# An antibody Fv against a TubC docking domain protein

The target is a TubC N-terminal docking domain-containing protein from Thiothrix, possibly just one domain of it. The site is largely helical and mixes charged and hydrophobic side chains. All structures and binding outcomes here are computed, not measured.

Target sequence: MTLSDCLQSMQGFGVTLQRNGDGLAIQSNAFKPTDQQKAILKAHKPLLLAILPDRAGQPIGALLDALEVYQERAAILAESNLDPLTIERIALDQAQRVLLPNGKAQPC

Starting design: VH: EVQLQQSGPELVKPGASVKMSCKASGYTFTIDFMHWNKQSHGKSLEWIGYILPDYGYAGYNHKFKGKATLTVDKSSSTAYMDVRTLTSEDSAVYYCGRYNILKPSYWGQGTTLTVSS VL: DVLMTQTPLSLPVSLGDQASISCRSSQTLQTIRGNNKLEWYLQKPGQSPKLLIYKATNRDSGVPDRFSGSGSGTDFTLKISRVEAEDLGVYYCFQSYGHRATFGGGTKLEIK

Backbone model:
Amino acid sequence: MTLSDCLQSMQGFGVTLQRNGDGLAIQSNAFKPTDQQKAILKAHKPLLLAILPDRAGQPIGALLDALEVYQERAAILAESNLDPLTIERIALDQAQRVLLPNGKAQPC
Amino acid sequence: EVQLQQSGPELVKPGASVKMSCKASGYTFTIDFMHWNKQSHGKSLEWIGYILPDYGYAGYNHKFKGKATLTVDKSSSTAYMDVRTLTSEDSAVYYCGRYNILKPSYWGQGTTLTVSS
Amino acid sequence: DVLMTQTPLSLPVSLGDQASISCRSSQTLQTIRGNNKLEWYLQKPGQSPKLLIYKATNRDSGVPDRFSGSGSGTDFTLKISRVEAEDLGVYYCFQSYGHRATFGGGTKLEIK
């Protein structure tokens, strides 16, 4: 099970993921992640923490969108003369921008 | 609303260069790829290259390396394409387009370039 | 490069007919979310291409519901259920998933 498969299996349940410093929190009213889902999230925790904004919970769909951008940018830039660390930094930066929309909402 | 406004038509002589513009509004210019495409009269569309505006990094179709140069001015949200050493084969309509893997593509209205002796 | 093969090249119709246009890609256009990054455009004489369908099946705003897109992976179809005079022109499929964007060769929809 890939990270994307894992996240897709959690979509539609009102689940959000949140970075809390070096921690990753799963937030939901009624959803209980399986042991397999938890293991996959833990295995990919460094990537998830690199993309997620601190203390701002993100719906699973938004995180899937950010992952799509991350993978696309990395694949396109792999054809360039950029070094791998620069490619990774750009891909992460572009993915992060998916999760930080302009026009910030105020609490209801 | 996304809008891409391209510069007006150009009539130029062979051997010259031309710089055309594409001004963006209605989205965050620095996030999306800006692509450029060529359509010669009566022919299908042909991809020239892309630019990532925030980084200034451009990638080119091999056919257009050395012929076209893509740049941006982030402060004016404007992309530019410079086409050098013009010949009659460069006569075409040139389109800019905003591409995003998550969103529908949007195109400018096109810039007509006529290269005539 | 992703090759886009579009058929037919010319499609003569009578007004009110159904029209169907095929597009095949040399590589899958399906993203990790299962969406297909395939678009359909109509270009009328003297105009720029106008978006009709994005993600293979989604009509753009203001596009009549007589236009529908279908297919996934490498095989895609645009259908027009009842052709009207304003539908005439050249239709292009377009992929924007690969790092080099590519277009189909076009299908001219014209009156018999």

Numbering is sequential along each chain. Binder residues are marked VH or VL, and unmarked residues are the target's. Each design is made from the incumbent, the best design so far.

## The VH loops and VL CDR1

VH Tyr55 lies against Ile90 and Gln94 and hydrogen-bonds to Asp93, while VH Tyr57 rests on Leu77 and Ser80. In what direction, if any, would VH Tyr55 to Phe with VH Tyr57 to Ser move binding?

Result: Downward, by prediction, so the starting design stays. VH Phe55 keeps only Ile90, and VH Ser57 just grazes Leu77 and Leu82. The missing hydrogen bond, the thinner packing or both may be responsible.

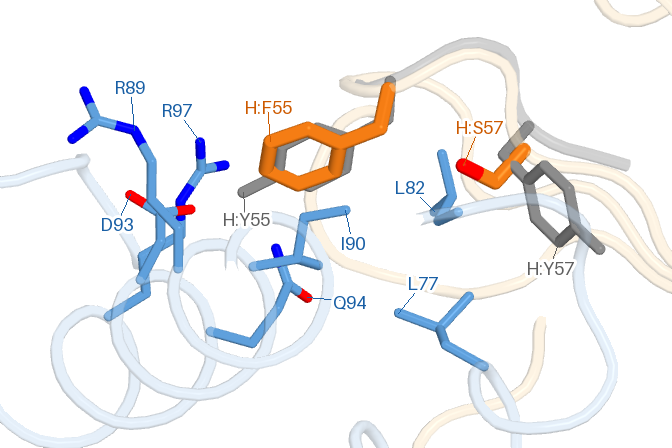
VH Tyr55 to Phe and VH Tyr57 to Ser, with old side chains gray, new ones orange, and target residues including Leu77, Ile90 and Asp93 blue. Throughout, dashed lines are the polar contacts of just the one model drawn; only those that persist from model to model count as bonds in the text.

VH Asp54 forms a salt bridge with Arg97 but sits near the like-charged Asp93. Would you expect VH Asp54 to Tyr to help engagement?

Result: No, it is predicted to hinder, and is dropped. The tyrosine finds no stable contact, suggesting that the salt bridge outweighs the repulsion.

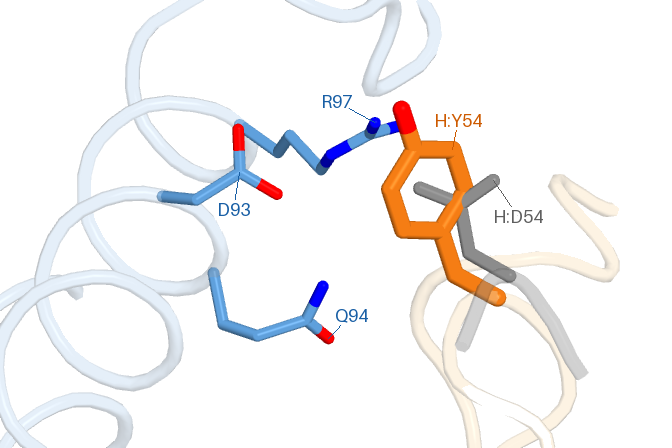
VH Asp54 to Tyr, near Asp93, Gln94 and Arg97.

VH Phe33 touches Arg73 and Ile76, and VH Tyr57 touches Leu77 and Ser80. VL Ile32 meets Leu67, Glu68 and Gln71, its backbone bonding to Gln8. With VH Phe33 to Asp, VH Tyr57 to Phe and VL Ile32 to Phe, how would affinity compare?

Result: Predicted affinity is higher, making this the incumbent. VH Asp33 pairs with Arg73, VH Phe57 adds Leu82, and VL Phe32 lies against Ser4 and Gln71. Elsewhere, salt bridges to Glu68 and Glu72 appear as some hydrogen bonds go. Better charge matching plausibly helps, though no mutation can be credited alone.

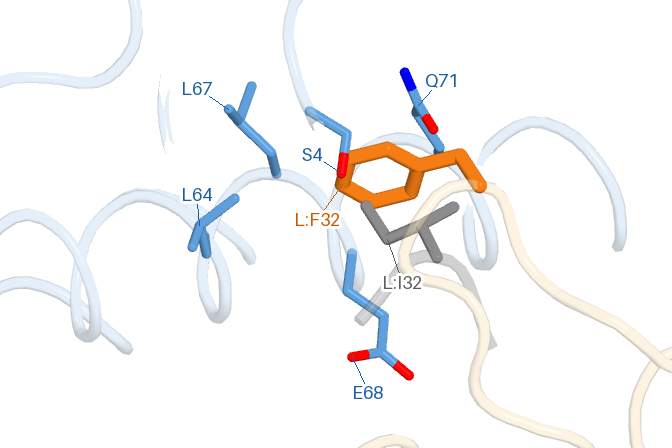
VL Ile32 to Phe, near Ser4, Leu67 and Gln71.

VH Leu52 grazes Arg73 and Leu77, VH Tyr55 meets Ile90, Asp93 and Gln94, and VL Ser96 has no stable contact. What are VH Leu52 to Glu, VH Tyr55 to Thr and VL Ser96 to Asn likely to do?

Result: They greatly diminish predicted binding and are discarded. VH Glu52 pairs with Arg73, but VH Thr55 touches only Leu82, VL Asn96 stays unengaged, and VH Asp54 loses Arg97. The new salt bridge apparently cannot cover the losses.

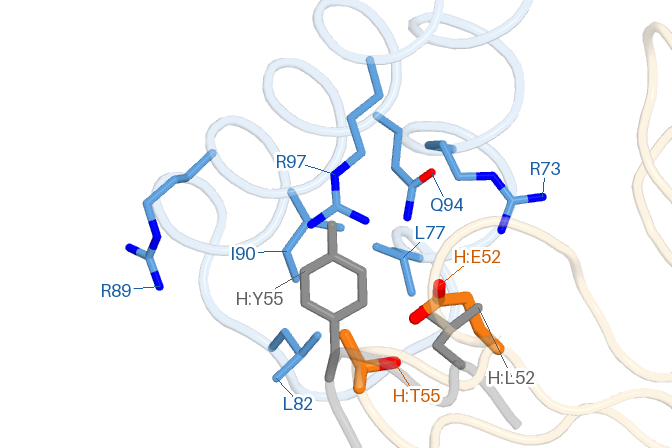
VH Tyr55 to Thr and VH Leu52 to Glu, near Arg73, Leu82 and Ile90.

VH Leu102 nestles among Asp65, Glu68, Val69 and Val98. Which way, if any, would VH Leu102 to Ala move binding?

Result: Sharply downward in the prediction, so leucine stays. Alanine holds none of these contacts, probably because a methyl group is too short to reach the hydrophobic valines.

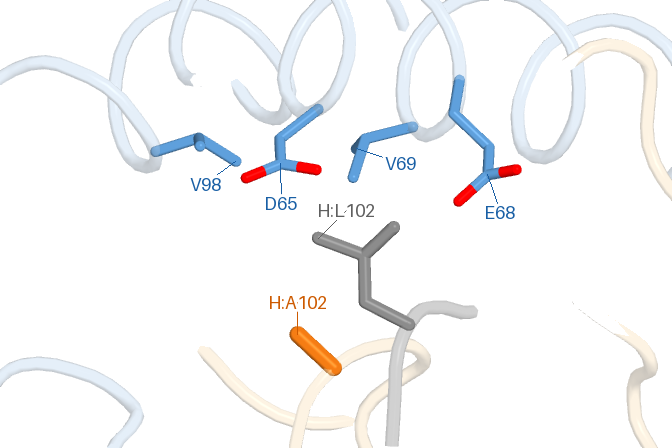
VH Leu102 to Ala, near Asp65, Glu68, Val69 and Val98.

VH Ile31 only brushes Gln94 and Arg97. Would you expect VH Ile31 to Leu to help?

Result: No, modelled engagement seems unaffected, and the incumbent stands. Leucine settles against Arg97, a contact that appears to add little.

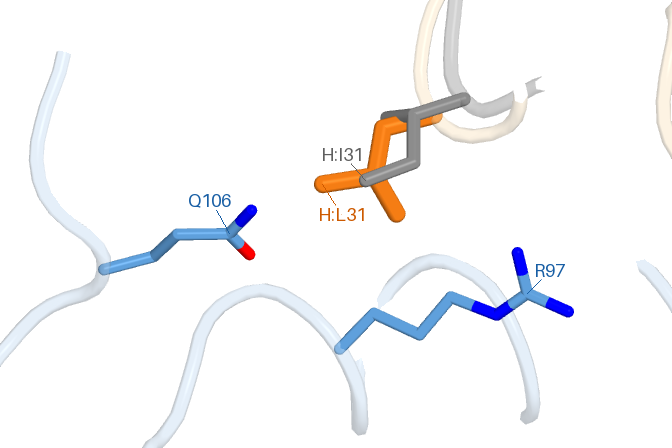
VH Ile31 to Leu, near Arg97 and Gln106.

## VL CDR1 and VH CDR2

VL Arg33 lies along Leu64 and forms salt bridges with Asp65 and Glu68. Imagine a design differing only by VL Arg33 to Lys. How would its affinity compare?

Result: Computed affinity is higher, and lysine is carried forward. It keeps the Asp65 bridge and trades the Glu68 bridge for backbone hydrogen bonds to Gln8 and Glu68. VL Thr31 gains Glu68 and VL Phe32 gains Leu3, although VL Lys37 loses Glu72. The slimmer cation may let the loop seat better.

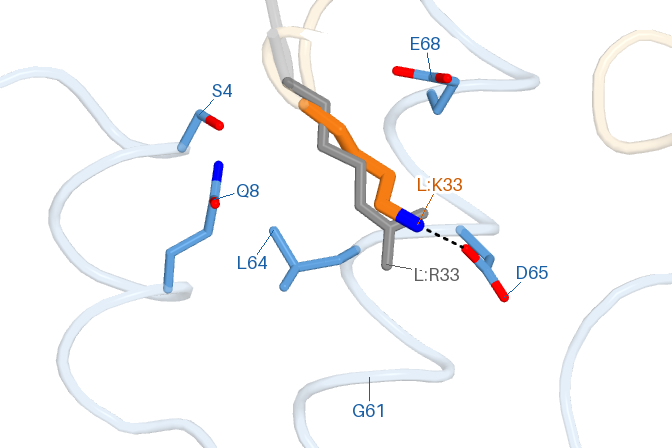
VL Arg33 to Lys, near Gln8, Asp65 and Glu68.

VH Asp54 pairs with Arg97, VH Tyr55 meets Ile90, Asp93 and Gln94, and VL Phe32 covers Leu3, Ser4, Leu67, Glu68 and Gln71. What are VH Asp54 to Trp, VH Tyr55 to Glu and VL Phe32 to Gln likely to do?

Result: Predicted binding falls steeply, and none is kept. VH Trp54 leans on Arg97 and VH Glu55 takes over the salt bridge, but VL Gln32 disengages. Losing the phenylalanine's packing and the Asp93 hydrogen bond may both matter.

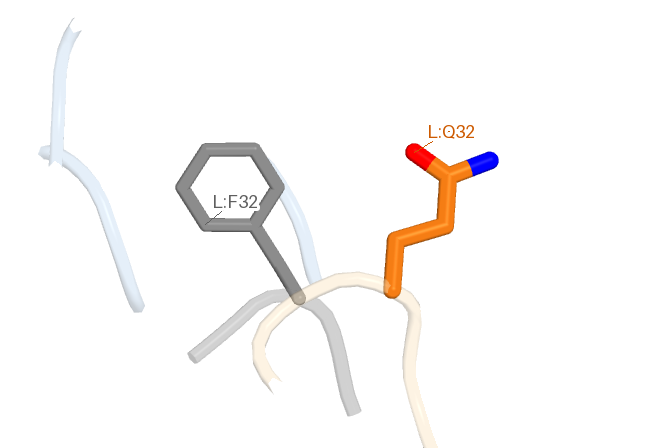
VL Phe32 to Gln, with the old binder overlaid on the new pose and no target residue near enough to draw.

Beside VL Phe32 and its patch, VL Lys33 holds Gln8, Leu64, Asp65 and Glu68. VL Gly98 skims Ile76. In what direction would VL Phe32 to Leu, VL Lys33 to Pro and VL Gly98 to Leu move binding?

Result: Downward, as modelled, so the incumbent remains. VL Leu32 touches only Glu68, VL Pro33 loses contact, and VL Leu98 reaches Ala75. Proline removes a charge and restricts the backbone, which could unseat the loop.

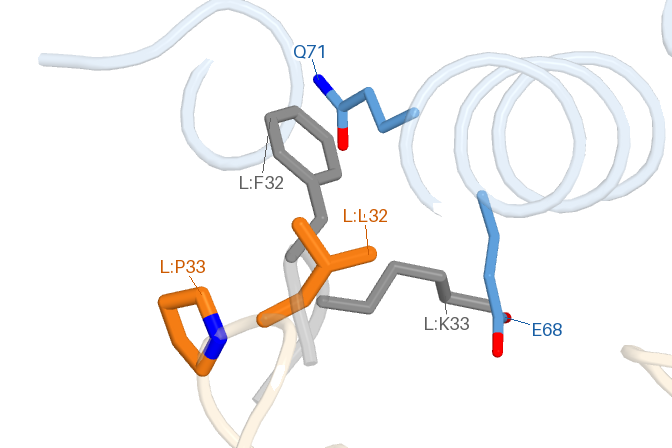
VL Phe32 to Leu and VL Lys33 to Pro near Glu68 and Gln71, with the old binder overlaid on the new pose.

VH Tyr50 rests on Ile76, VL Phe32 covers the patch around Leu67, and VL Asn35 hydrogen-bonds to Glu68. Would you expect VH Tyr50 to Asp, VL Phe32 to Tyr and VL Asn35 to Ser to help?

Result: No, they are predicted to hinder severely, and are dropped. VH Asp50 leaves Ile76, VL Tyr32 retains only Ser4, Leu67 and Gln71, and VL Ser35 scarcely reaches Glu68. These losses may add up.

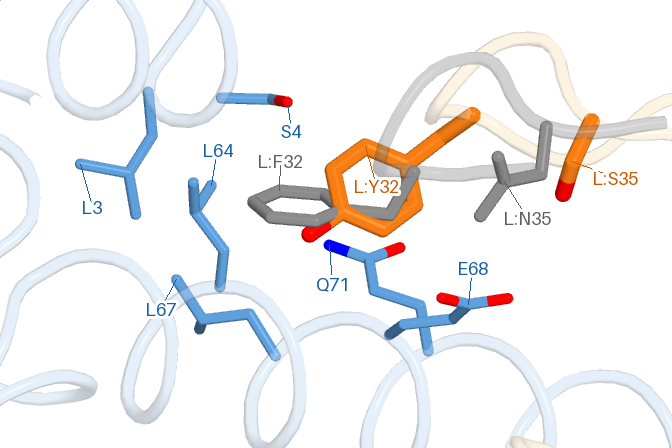
VL Phe32 to Tyr and VL Asn35 to Ser, near Ser4, Leu67 and Glu68.

VH Tyr55 bonds to Asp93, VH Phe57 covers Leu77, Ser80 and Leu82, and VL Lys33 pairs with Asp65. Imagine VH Tyr55 to His, VH Phe57 to Trp and VL Lys33 to Ala together. How would affinity compare?

Result: Predicted affinity is far lower, so the incumbent holds. VH His55 keeps only Ile90, VH Trp57 swaps Leu82 for Glu79, and VL Ala33 retains Leu64 and Glu68. The broken links to Asp93 and Asp65 are plausible causes.

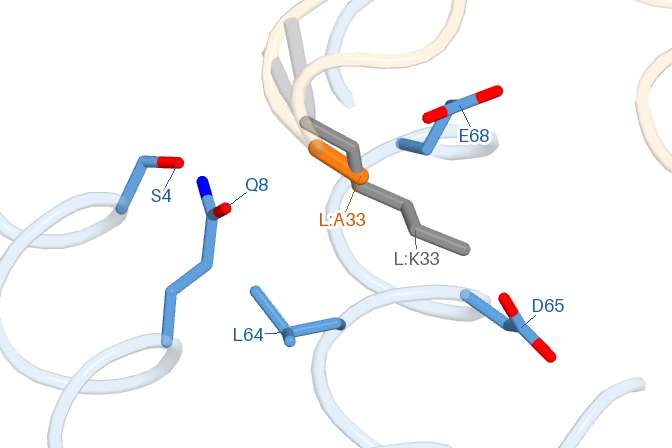
VL Lys33 to Ala, near Leu64, Asp65 and Glu68.

VH Tyr55 still contacts Ile90, Asp93 and Gln94. What is VH Tyr55 to Met alone likely to do?

Result: It diminishes predicted binding, and tyrosine stays. Methionine touches Leu77, Leu82 and Ile90, but hydrophobic contact seemingly cannot replace a ring whose hydroxyl bonds to Asp93.

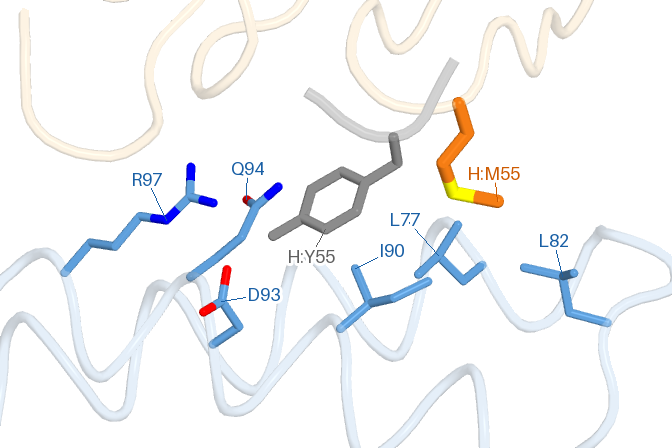
VH Tyr55 to Met, near Leu77, Leu82, Ile90 and Asp93.

VH Phe57 spans Leu77, Ser80 and Leu82. Which way, if any, would VH Phe57 to Ile move binding?

Result: Predicted binding stays about level, and phenylalanine is retained. Isoleucine keeps only Leu82, so the contacts do not readily explain the tie.

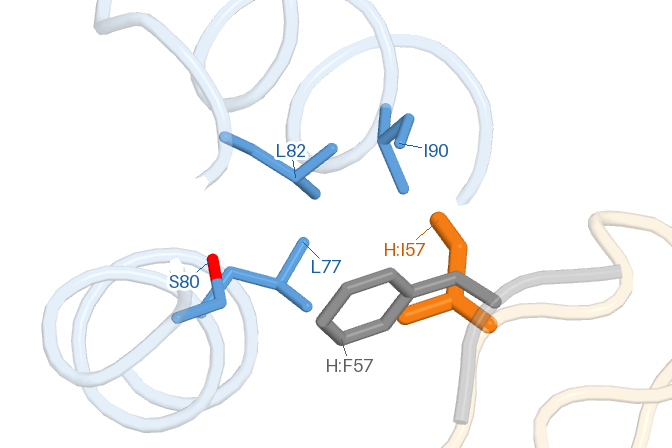
VH Phe57 to Ile, near Leu77, Ser80 and Leu82.

## VL CDR3 and the surrounding loops

VL Tyr97 leans on Glu72, while VL His99 touches Ile76 and hydrogen-bonds to Glu79. Would you expect VL Tyr97 to Lys with VL His99 to Pro to help?

Result: Yes, the pair is predicted to help and joins the incumbent. VL Lys97 forms a salt bridge with Glu72, VL Pro99 rests on Glu79, and VL Arg100 now pairs with Glu79. Positive charge probably suits this acidic stretch, though neither mutation is tested alone.

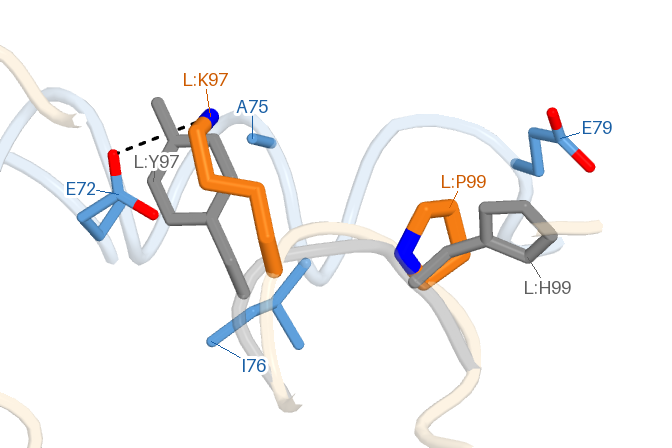
VL His99 to Pro and VL Tyr97 to Lys, near Glu72, Ile76 and Glu79.

VL Phe32 occupies the Leu67 patch, VL Asn35 bonds to Glu68, and VL Gly98 skims Ala75 and Ile76. With VL Phe32 to Ile, VL Asn35 to Pro and VL Gly98 to Thr, how would affinity compare?

Result: Computed affinity is much lower, and the design is set aside. None of the new residues holds a contact, and VL Thr31 loses Glu68 and Glu72, suggesting that VL CDR1 is displaced.

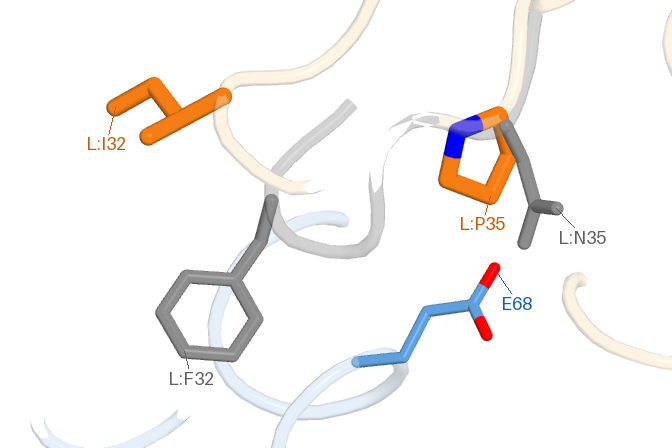
VL Phe32 to Ile and VL Asn35 to Pro near Glu68, with the old binder overlaid on the new pose.

VH Asp54 remains paired with Arg97, close to Asp93. What is VH Asp54 to Glu likely to do?

Result: Next to nothing, by prediction, so aspartate stays. Glutamate keeps the same attraction and repulsion, implying that charge matters more here than length.

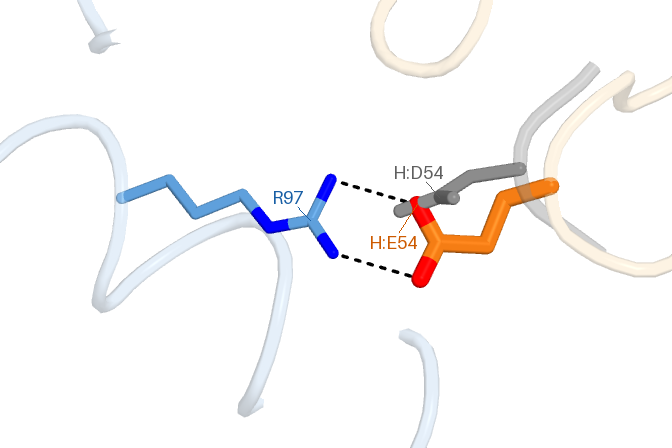
VH Asp54 to Glu, near Arg97.

VH Asp33 pairs with Arg73, VL Phe32 covers the patch around Leu3 and Leu67, and VL Pro99 touches Glu79. In what direction would VH Asp33 to Phe, VL Phe32 to Ile and VL Pro99 to His move binding?

Result: Far downward in the prediction, so these reversions are rejected. VH Phe33 meets Arg73 and Ile76 without a salt bridge, VL Ile32 covers the patch except Leu3, and VL His99 regains Ile76. The lost charge pair may contribute, but its share cannot be separated.

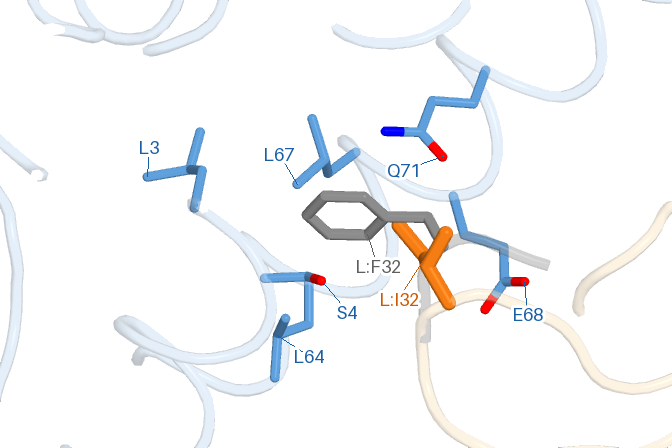
VL Phe32 to Ile, near Leu3, Leu67 and Gln71.

## The whole interface

The best design carries VH Phe33 to Asp, VH Tyr57 to Phe, VL Ile32 to Phe, VL Arg33 to Lys, VL Tyr97 to Lys and VL His99 to Pro. It is predicted to bind far better than the start, with a confidently modelled interface.

Final design: VH: EVQLQQSGPELVKPGASVKMSCKASGYTFTIDDMHWNKQSHGKSLEWIGYILPDYGFAGYNHKFKGKATLTVDKSSSTAYMDVRTLTSEDSAVYYCGRYNILKPSYWGQGTTLTVSS VL: DVLMTQTPLSLPVSLGDQASISCRSSQTLQTFKGNNKLEWYLQKPGQSPKLLIYKATNRDSGVPDRFSGSGSGTDFTLKISRVEAEDLGVYYCFQSKGPRATFGGGTKLEIK

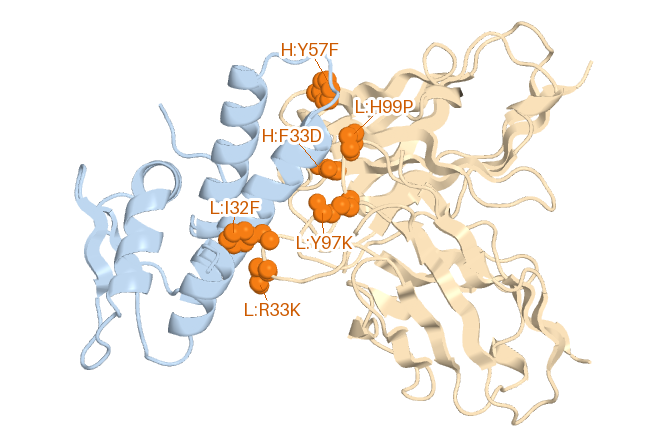
The final complex, with the target pale blue, the binder pale orange and side chains that differ from the start as orange spheres.

The predictions favor matched charges around well-packed hydrophobic side chains. Single mutations give the clearest support: VH Leu102 against Val69 and Val98, VH Tyr55 bonding to Asp93, either acid at VH position 54 facing Arg97, and lysine over arginine at VL position 33 beside Asp65. Combined mutations also point to VH Asp33 opposite Arg73, VL Phe32 against Leu3 and Leu67, and VL Lys97 with VL Pro99 along Glu72 and Glu79. VH positions 31 and 57 tolerate the hydrophobic swaps tried alone.

The predictions disfavor shortening VH Leu102, replacing VH Tyr55 or removing the acid beside it. Less certainly, they argue against prolines at VL positions 33 and 35, and against giving up the contacts of VH Tyr50, VL Phe32 or VL Asn35.